# Side-chain choices for a minibinder against an ESX-1 secretion-associated protein

The target is an ESX-1 secretion-associated protein from Intrasporangiaceae.

Target sequence: MSFEVQREALEHDAKIWEATSGVLSTSSTSAAGLDLTTNALSVVSDFTGFTSTYSTIQDFVVGLLSDGSTATSTMAATLRDVKKQYEADEASAAARIGAEWSPVQ

Starting minibinder: MSEEEKLKKILKNRLEAADLAFFVLDFMVEQKPSLSEELKEEYFRKAKELRKKKREAIEGDLSPQERHKVLKEMYEFMKSWKEKVNSH

Modelled complex:
Amino acid sequence: MSFEVQREALEHDAKIWEATSGVLSTSSTSAAGLDLTTNALSVVSDFTGFTSTYSTIQDFVVGLLSDGSTATSTMAATLRDVKKQYEADEASAAARIGAEWSPVQ
Amino acid sequence: MSEEEKLKKILKNRLEAADLAFFVLDFMVEQKPSLSEELKEEYFRKAKELRKKKREAIEGDLSPQERHKVLKEMYEFMKSWKEKVNSH
């Protein structure tokens, strides 16, 4: 696989991870905004227990989505760093080949 | 919209958010090299069963109480496995 095709694949994958990070961040914010109303709670028989469990689960879900947003953003950055390393290796290889074919220096 | 229907909608949205949090945990489990293949297989098998329960709760138009029960089950599963991933 050529370096250009490898770089394009890495950038494509990085964009997918970055887009995933954005979705997870937005979903974390939306989940944090899902509040119960007093009237809605009237349909449950264990009001205090339901409210406490609901809040605990909400905090866990919000936190895990936020952690996922960070992890996927880090993955995107890592893939772009690998792309930069391929670009550096390609430049270094081209310079070495040029030096080998310059017999009168 | 009745208060029950409002609560069903809220719990549907919470189930969908939890399902997306499940995706994060899937990634953490898959990427953890110190977890045995047996543990990873157990995780994904059980995760698939819970996701089916979530789909059935929404598609079957289950009550707020039943949706909350499924949500709590998903939470306890994810909490337990997140602890396993972090301890390995």

All structures and outcomes here are computed predictions, with no binding measurements behind them.

## The helix 3 face and the ends of helix 1

Step 1 combines F23->L, L71->K and M78->K, and in terms of predicted binding it is a large setback from the starting design, which remains the reference (the best design so far). Originally, binder F23 in helix 1 rests on target T20, while L71 and M78 in helix 3 cover target I57 and F60. The variant cannot be placed on the target with confidence. Putting charged lysines against that greasy patch is a plausible cause, though the mutations are not tested separately.

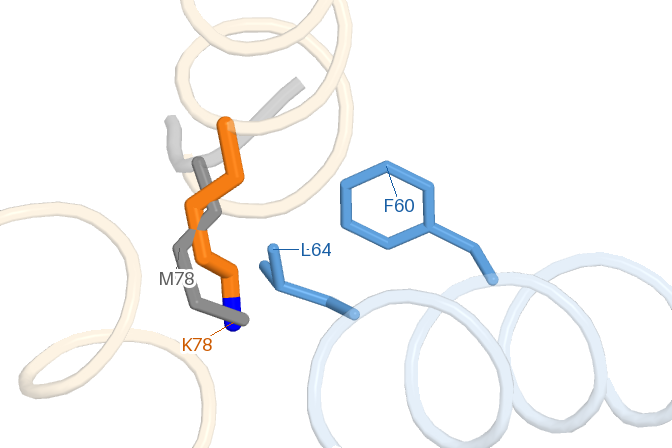
Binder M78->K beside target F60 and L64, with the old side chain gray, the new one orange and target residues blue. Only one of the repeated predictions is pictured each time, with dashes for its possible hydrogen bonds; the discussion ignores those that don't recur across predictions.

In step 2, with E3->R, E4->L and M28->L, predicted affinity holds. Binder position 3 moves from target N39 to V43, position 4 lets go of that valine, and position 28 still only grazes the target. A salt bridge appears between binder K82 and target D67, but the reshuffle brings no net benefit and is dropped.

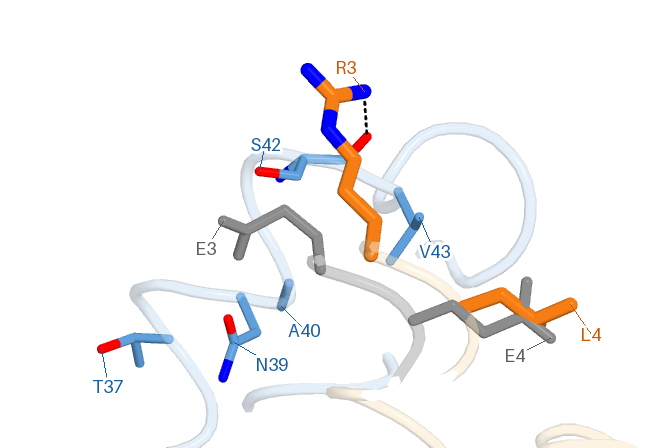
Binder E3->R and E4->L near target N39, A40, S42 and V43.

## Helix 1 beside target L34

Step 3 is N13->K, which is predicted to bind better than the reference. Both side chains lie against target L34, and elsewhere binder F27 loses touch with target M75. Lysine's longer hydrocarbon stem may suit the loop leucine better than asparagine's short amide, although the contacts show no clear cause. K13 is carried forward.

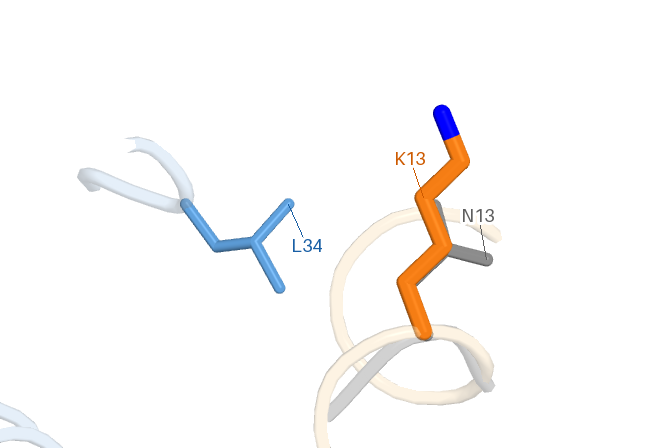
Binder N13->K next to target L34.

Step 4 sets R14->L against the new reference, and its modelled binding is superior. The arginine lies across target L34, Y54 and Q58, hydrogen bonding to the tyrosine's side chain and backbone. Leucine gives up those bonds, keeps the same neighbours and also reaches target V61. Binder I10 now meets target Y54, and binder H68 bonds to the backbone of target F50. The likely lesson is that a largely nonpolar site can favor a hydrocarbon over a charged group, even one making hydrogen bonds. L14 joins the reference.

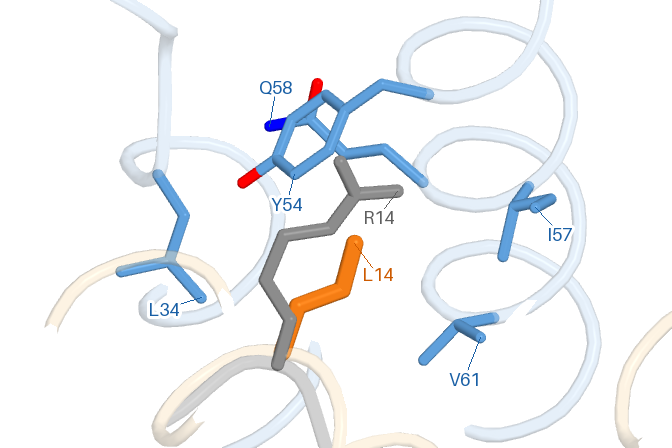
Binder R14->L among target L34, Y54, I57, Q58 and V61.

## The rim and helix 2

After M28->R in step 5, the binder is expected to match the reference in affinity. Either side chain merely brushes target L64, so the added charge can probably stay in water. Binder K82 slips off that same leucine at no evident cost. M28 stays.

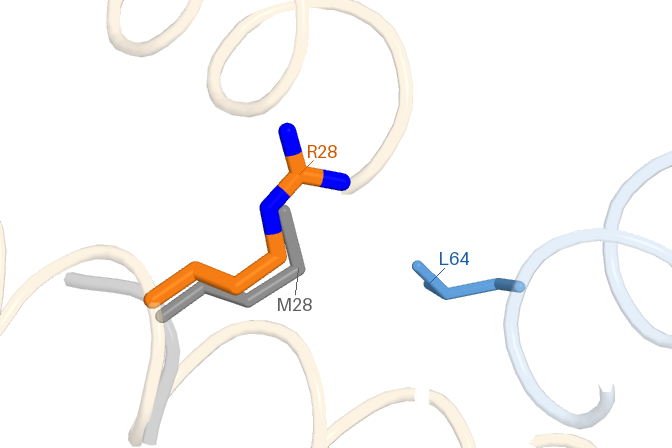
Binder M28->R near target L64.

Step 6, G60->K, is neither a gain nor a loss in predicted binding. This helix 2 position makes no lasting contact with the target as glycine or as lysine, which fits the flat result. The reference is unchanged.

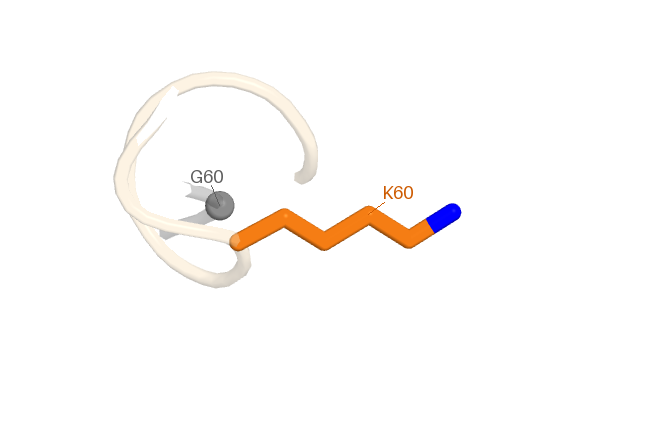
Binder G60->K, with no target residue close enough to be drawn.

## Around target F50, Y54 and the nearby loops

As a result of L11->A in step 7, computed affinity decreases. Binder L11, in helix 1, sits against the rings of target F50 and Y54, whereas alanine touches target V44 instead. Its neighbours shift too: binder L7 leaves target F50, and binder I10 trades target Y54 for L34 and L36. A methyl group seems too small to cover the aromatic patch, and the new contacts do not compensate. L11 is retained.

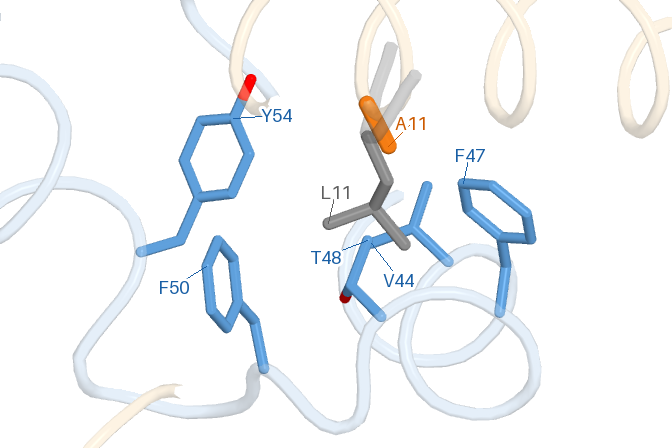
Binder L11->A with target V44, F47, F50 and Y54.

Step 8 tries K13->R, which binds as well as the reference in the model. Arginine leans on target L34 just as lysine does, and both offer a long stem with a positive tip. K13 remains.

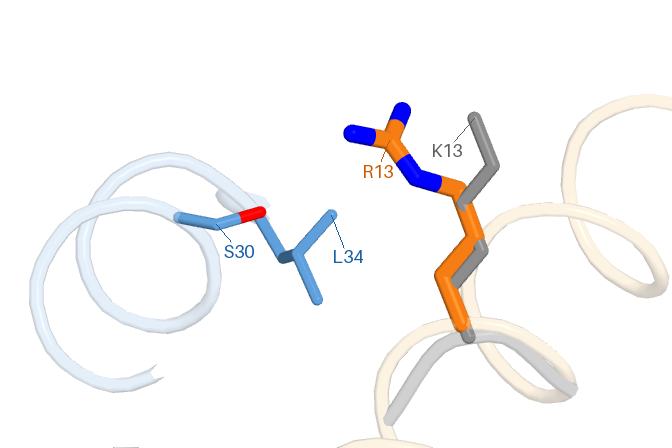
Binder K13->R beside target S30 and L34.

Step 9 compares Q65->I with the reference, and predicted binding is indistinguishable. Binder Q65, in helix 3, hydrogen bonds to the backbone of target V43. Isoleucine's side chain cannot do that and only skims target V44 and F50, so the bond appears dispensable. The mutation is not kept.

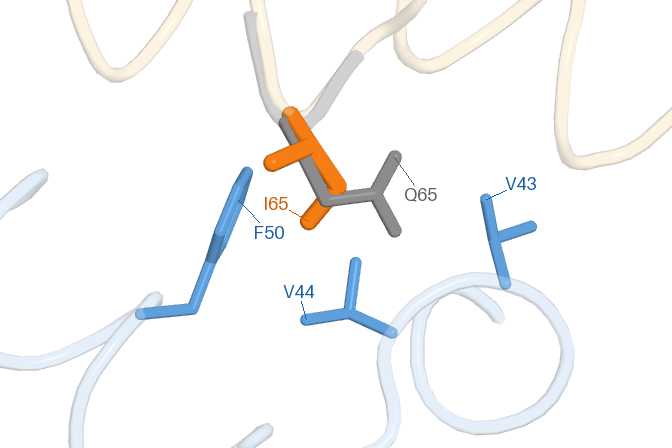
Binder Q65->I near target V43, V44 and F50.

After K13->A, L20->E and H68->F in step 10, computed affinity is level with the reference. Binder A13 still touches target L34. Position 20 exchanges nonpolar contact with target L24 and L65 for a hydrogen bond to target S27. Position 68 loses its bond to the backbone of target F50, but stays against F50 and T53 and reaches Y54. Gains and losses could be cancelling, or each change could be mild. None is carried forward.

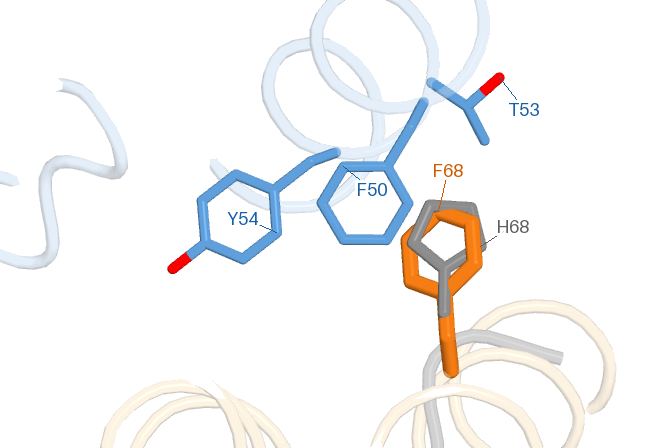
Binder H68->F against target F50, T53 and Y54.

Step 11 takes H68->F alone, and in terms of predicted binding it neither helps nor hurts. The phenyl ring again gives up the backbone bond and adds target Y54, while binder L11 loses target F50. This looks like an even trade, and it suggests that the other mutations in step 10 are roughly neutral as a pair. H68 stays.

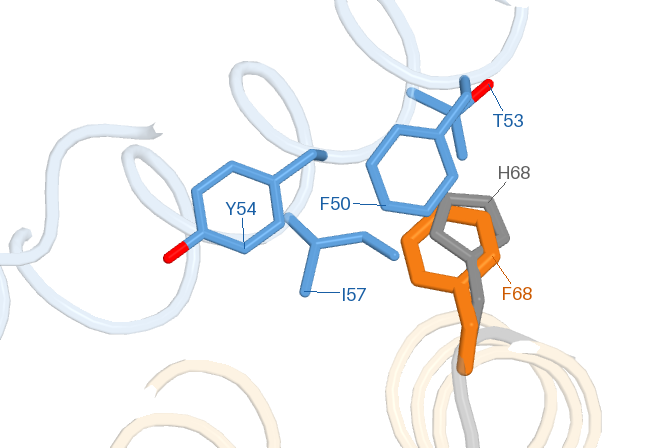
Binder H68->F with target F50, T53, Y54 and I57.

With L14->M in step 12, modelled affinity holds. Methionine keeps leucine's contacts with target L34, Y54, Q58 and V61 and extends to A31, while binder L7 loses target V43. The site apparently accepts either nonpolar side chain without rewarding the extra reach, and L14 remains.

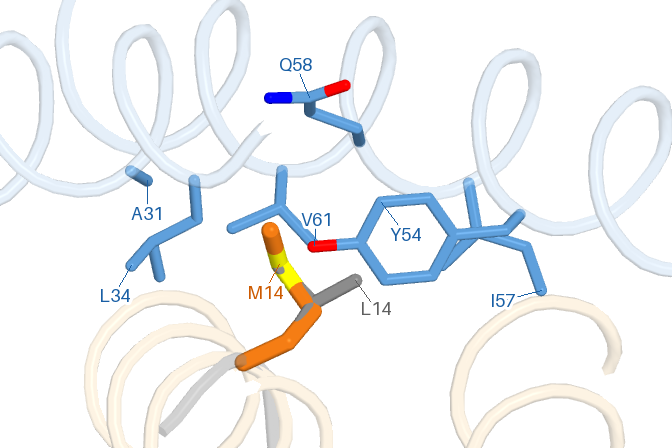
Binder L14->M among target A31, L34, Y54, Q58 and V61.

## The outer contacts near target N39, F60 and W17

Step 13 brings E3->D, L25->Q and M78->S, and versus the reference it is predicted to bind worse. Binder D3 stays against target N39, but its hydrogen bond goes to target S42 instead. Position 25 only grazes target L64 before and after. Binder S78 still touches target F60, while binder K82 loses target L64. A small polar serine is probably a poor partner for the F60 ring, echoing step 1, but either companion mutation could contribute. All are discarded.

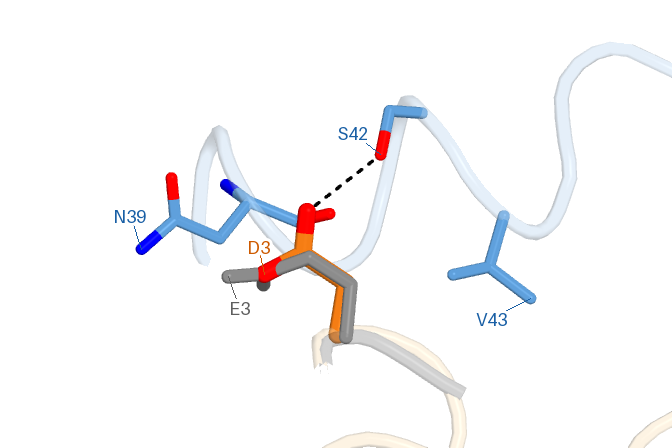
Binder E3->D beside target N39, S42 and V43.

Step 14 sets F22->I, F27->L and G60->K against the reference, and computed binding comes out superior. Binder L27 rests on target W17 as the phenylalanine does, and positions 22 and 60 have no persistent target contact in either form. Binder F23 regains target T20, while binder L14 loses target V61 and binder K82 loses target L64. These contacts do not readily explain the gain. G60->K is neutral alone in step 6, which hints at the helix 1 pair without singling out either. All three enter the reference.

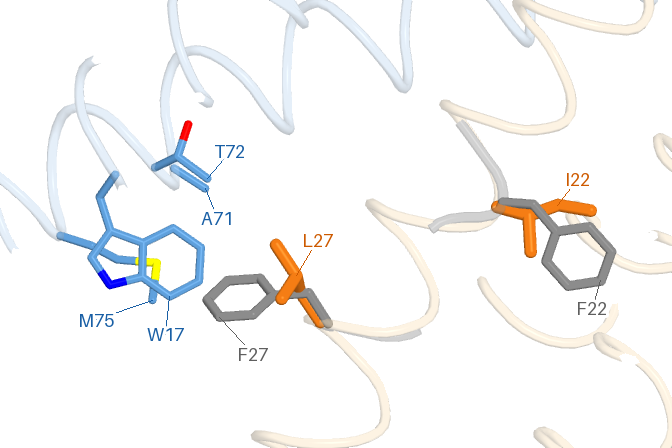
Binder F27->L and F22->I, with target W17, A71, T72 and M75.

## The middle of the interface

After K6->R, L14->K and L20->F in step 15, the binder shows a predicted loss in affinity. Position 6 gives up a faint touch on target N39. Binder K14 keeps target L34 and Y54 and hydrogen bonds to Q58, while binder F20 abandons target L24 and L65 for V23. A penalty for returning charge to position 14 would agree with steps 4 and 12, but the bulky ring at position 20 may also fit poorly, and the effects cannot be separated. The reference stands.

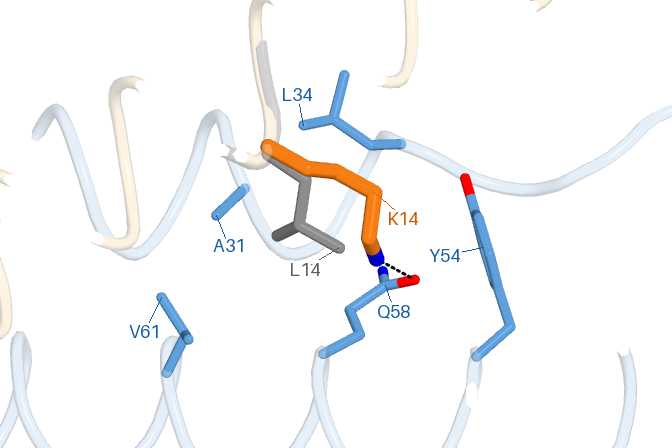
Binder L14->K among target A31, L34, Y54, Q58 and V61.

Step 16 repeats H68->F on the current reference, and predicted binding is neither better nor worse. As in step 11, the ring gains target Y54, the backbone bond disappears and binder L11 loses target F50. The trade seems even in this background too, and H68 is kept.

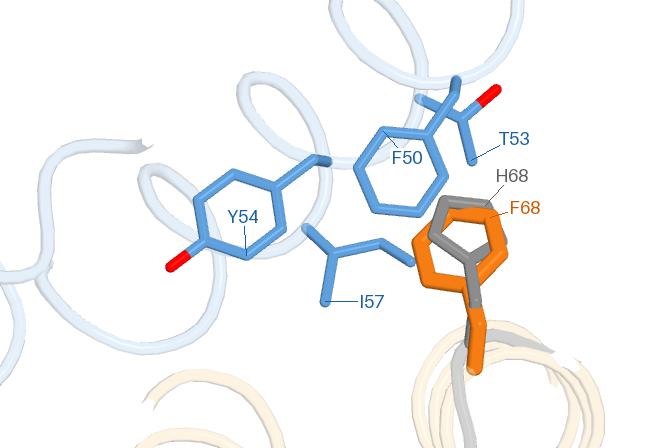
Binder H68->F near target F50, T53, Y54 and I57.

## The whole interface

The best design comes from step 14. It carries N13->K, R14->L, F22->I, F27->L and G60->K, has a confidently modelled interface, and is predicted to bind far better than the start.

Final sequence: MSEEEKLKKILKKLLEAADLAIFVLDLMVEQKPSLSEELKEEYFRKAKELRKKKREAIEKDLSPQERHKVLKEMYEFMKSWKEKVNSH

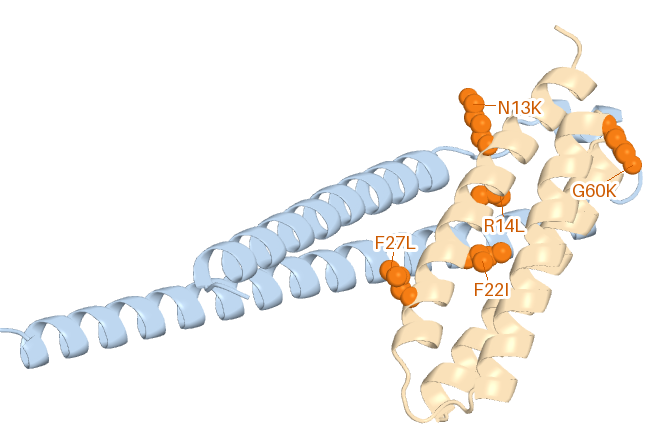
The final complex, with the target pale blue, the binder pale orange and side chains that differ from the start as orange spheres.

The predictions favor a nonpolar stripe along binder helix 1. L7, I10 and L11 cover the target's F50 and Y54 patch, where position 11 does better with leucine's bulk than with alanine. Position 14, between target L34 and Y54, favors leucine or methionine. Further along, binder L20, A21 and V24 meet target L24, L64 and L65, and binder L27 meets target W17. Lysine at position 13 is preferred to asparagine, and arginine serves equally well.

On helix 3, the favored designs keep hydrophobic L71, Y75 and M78 over target I57 and F60. There is more freedom at binder positions 28, 60, 65 and 68, where the tested swaps leave predicted binding unchanged even when a hydrogen bond is lost.

The predictions argue against shrinking binder L11 or placing a positive charge at position 14. More tentatively, since the evidence comes from combined mutations, they also discourage a bulky ring at position 20, lysine at 71, and charged or small polar side chains at 78.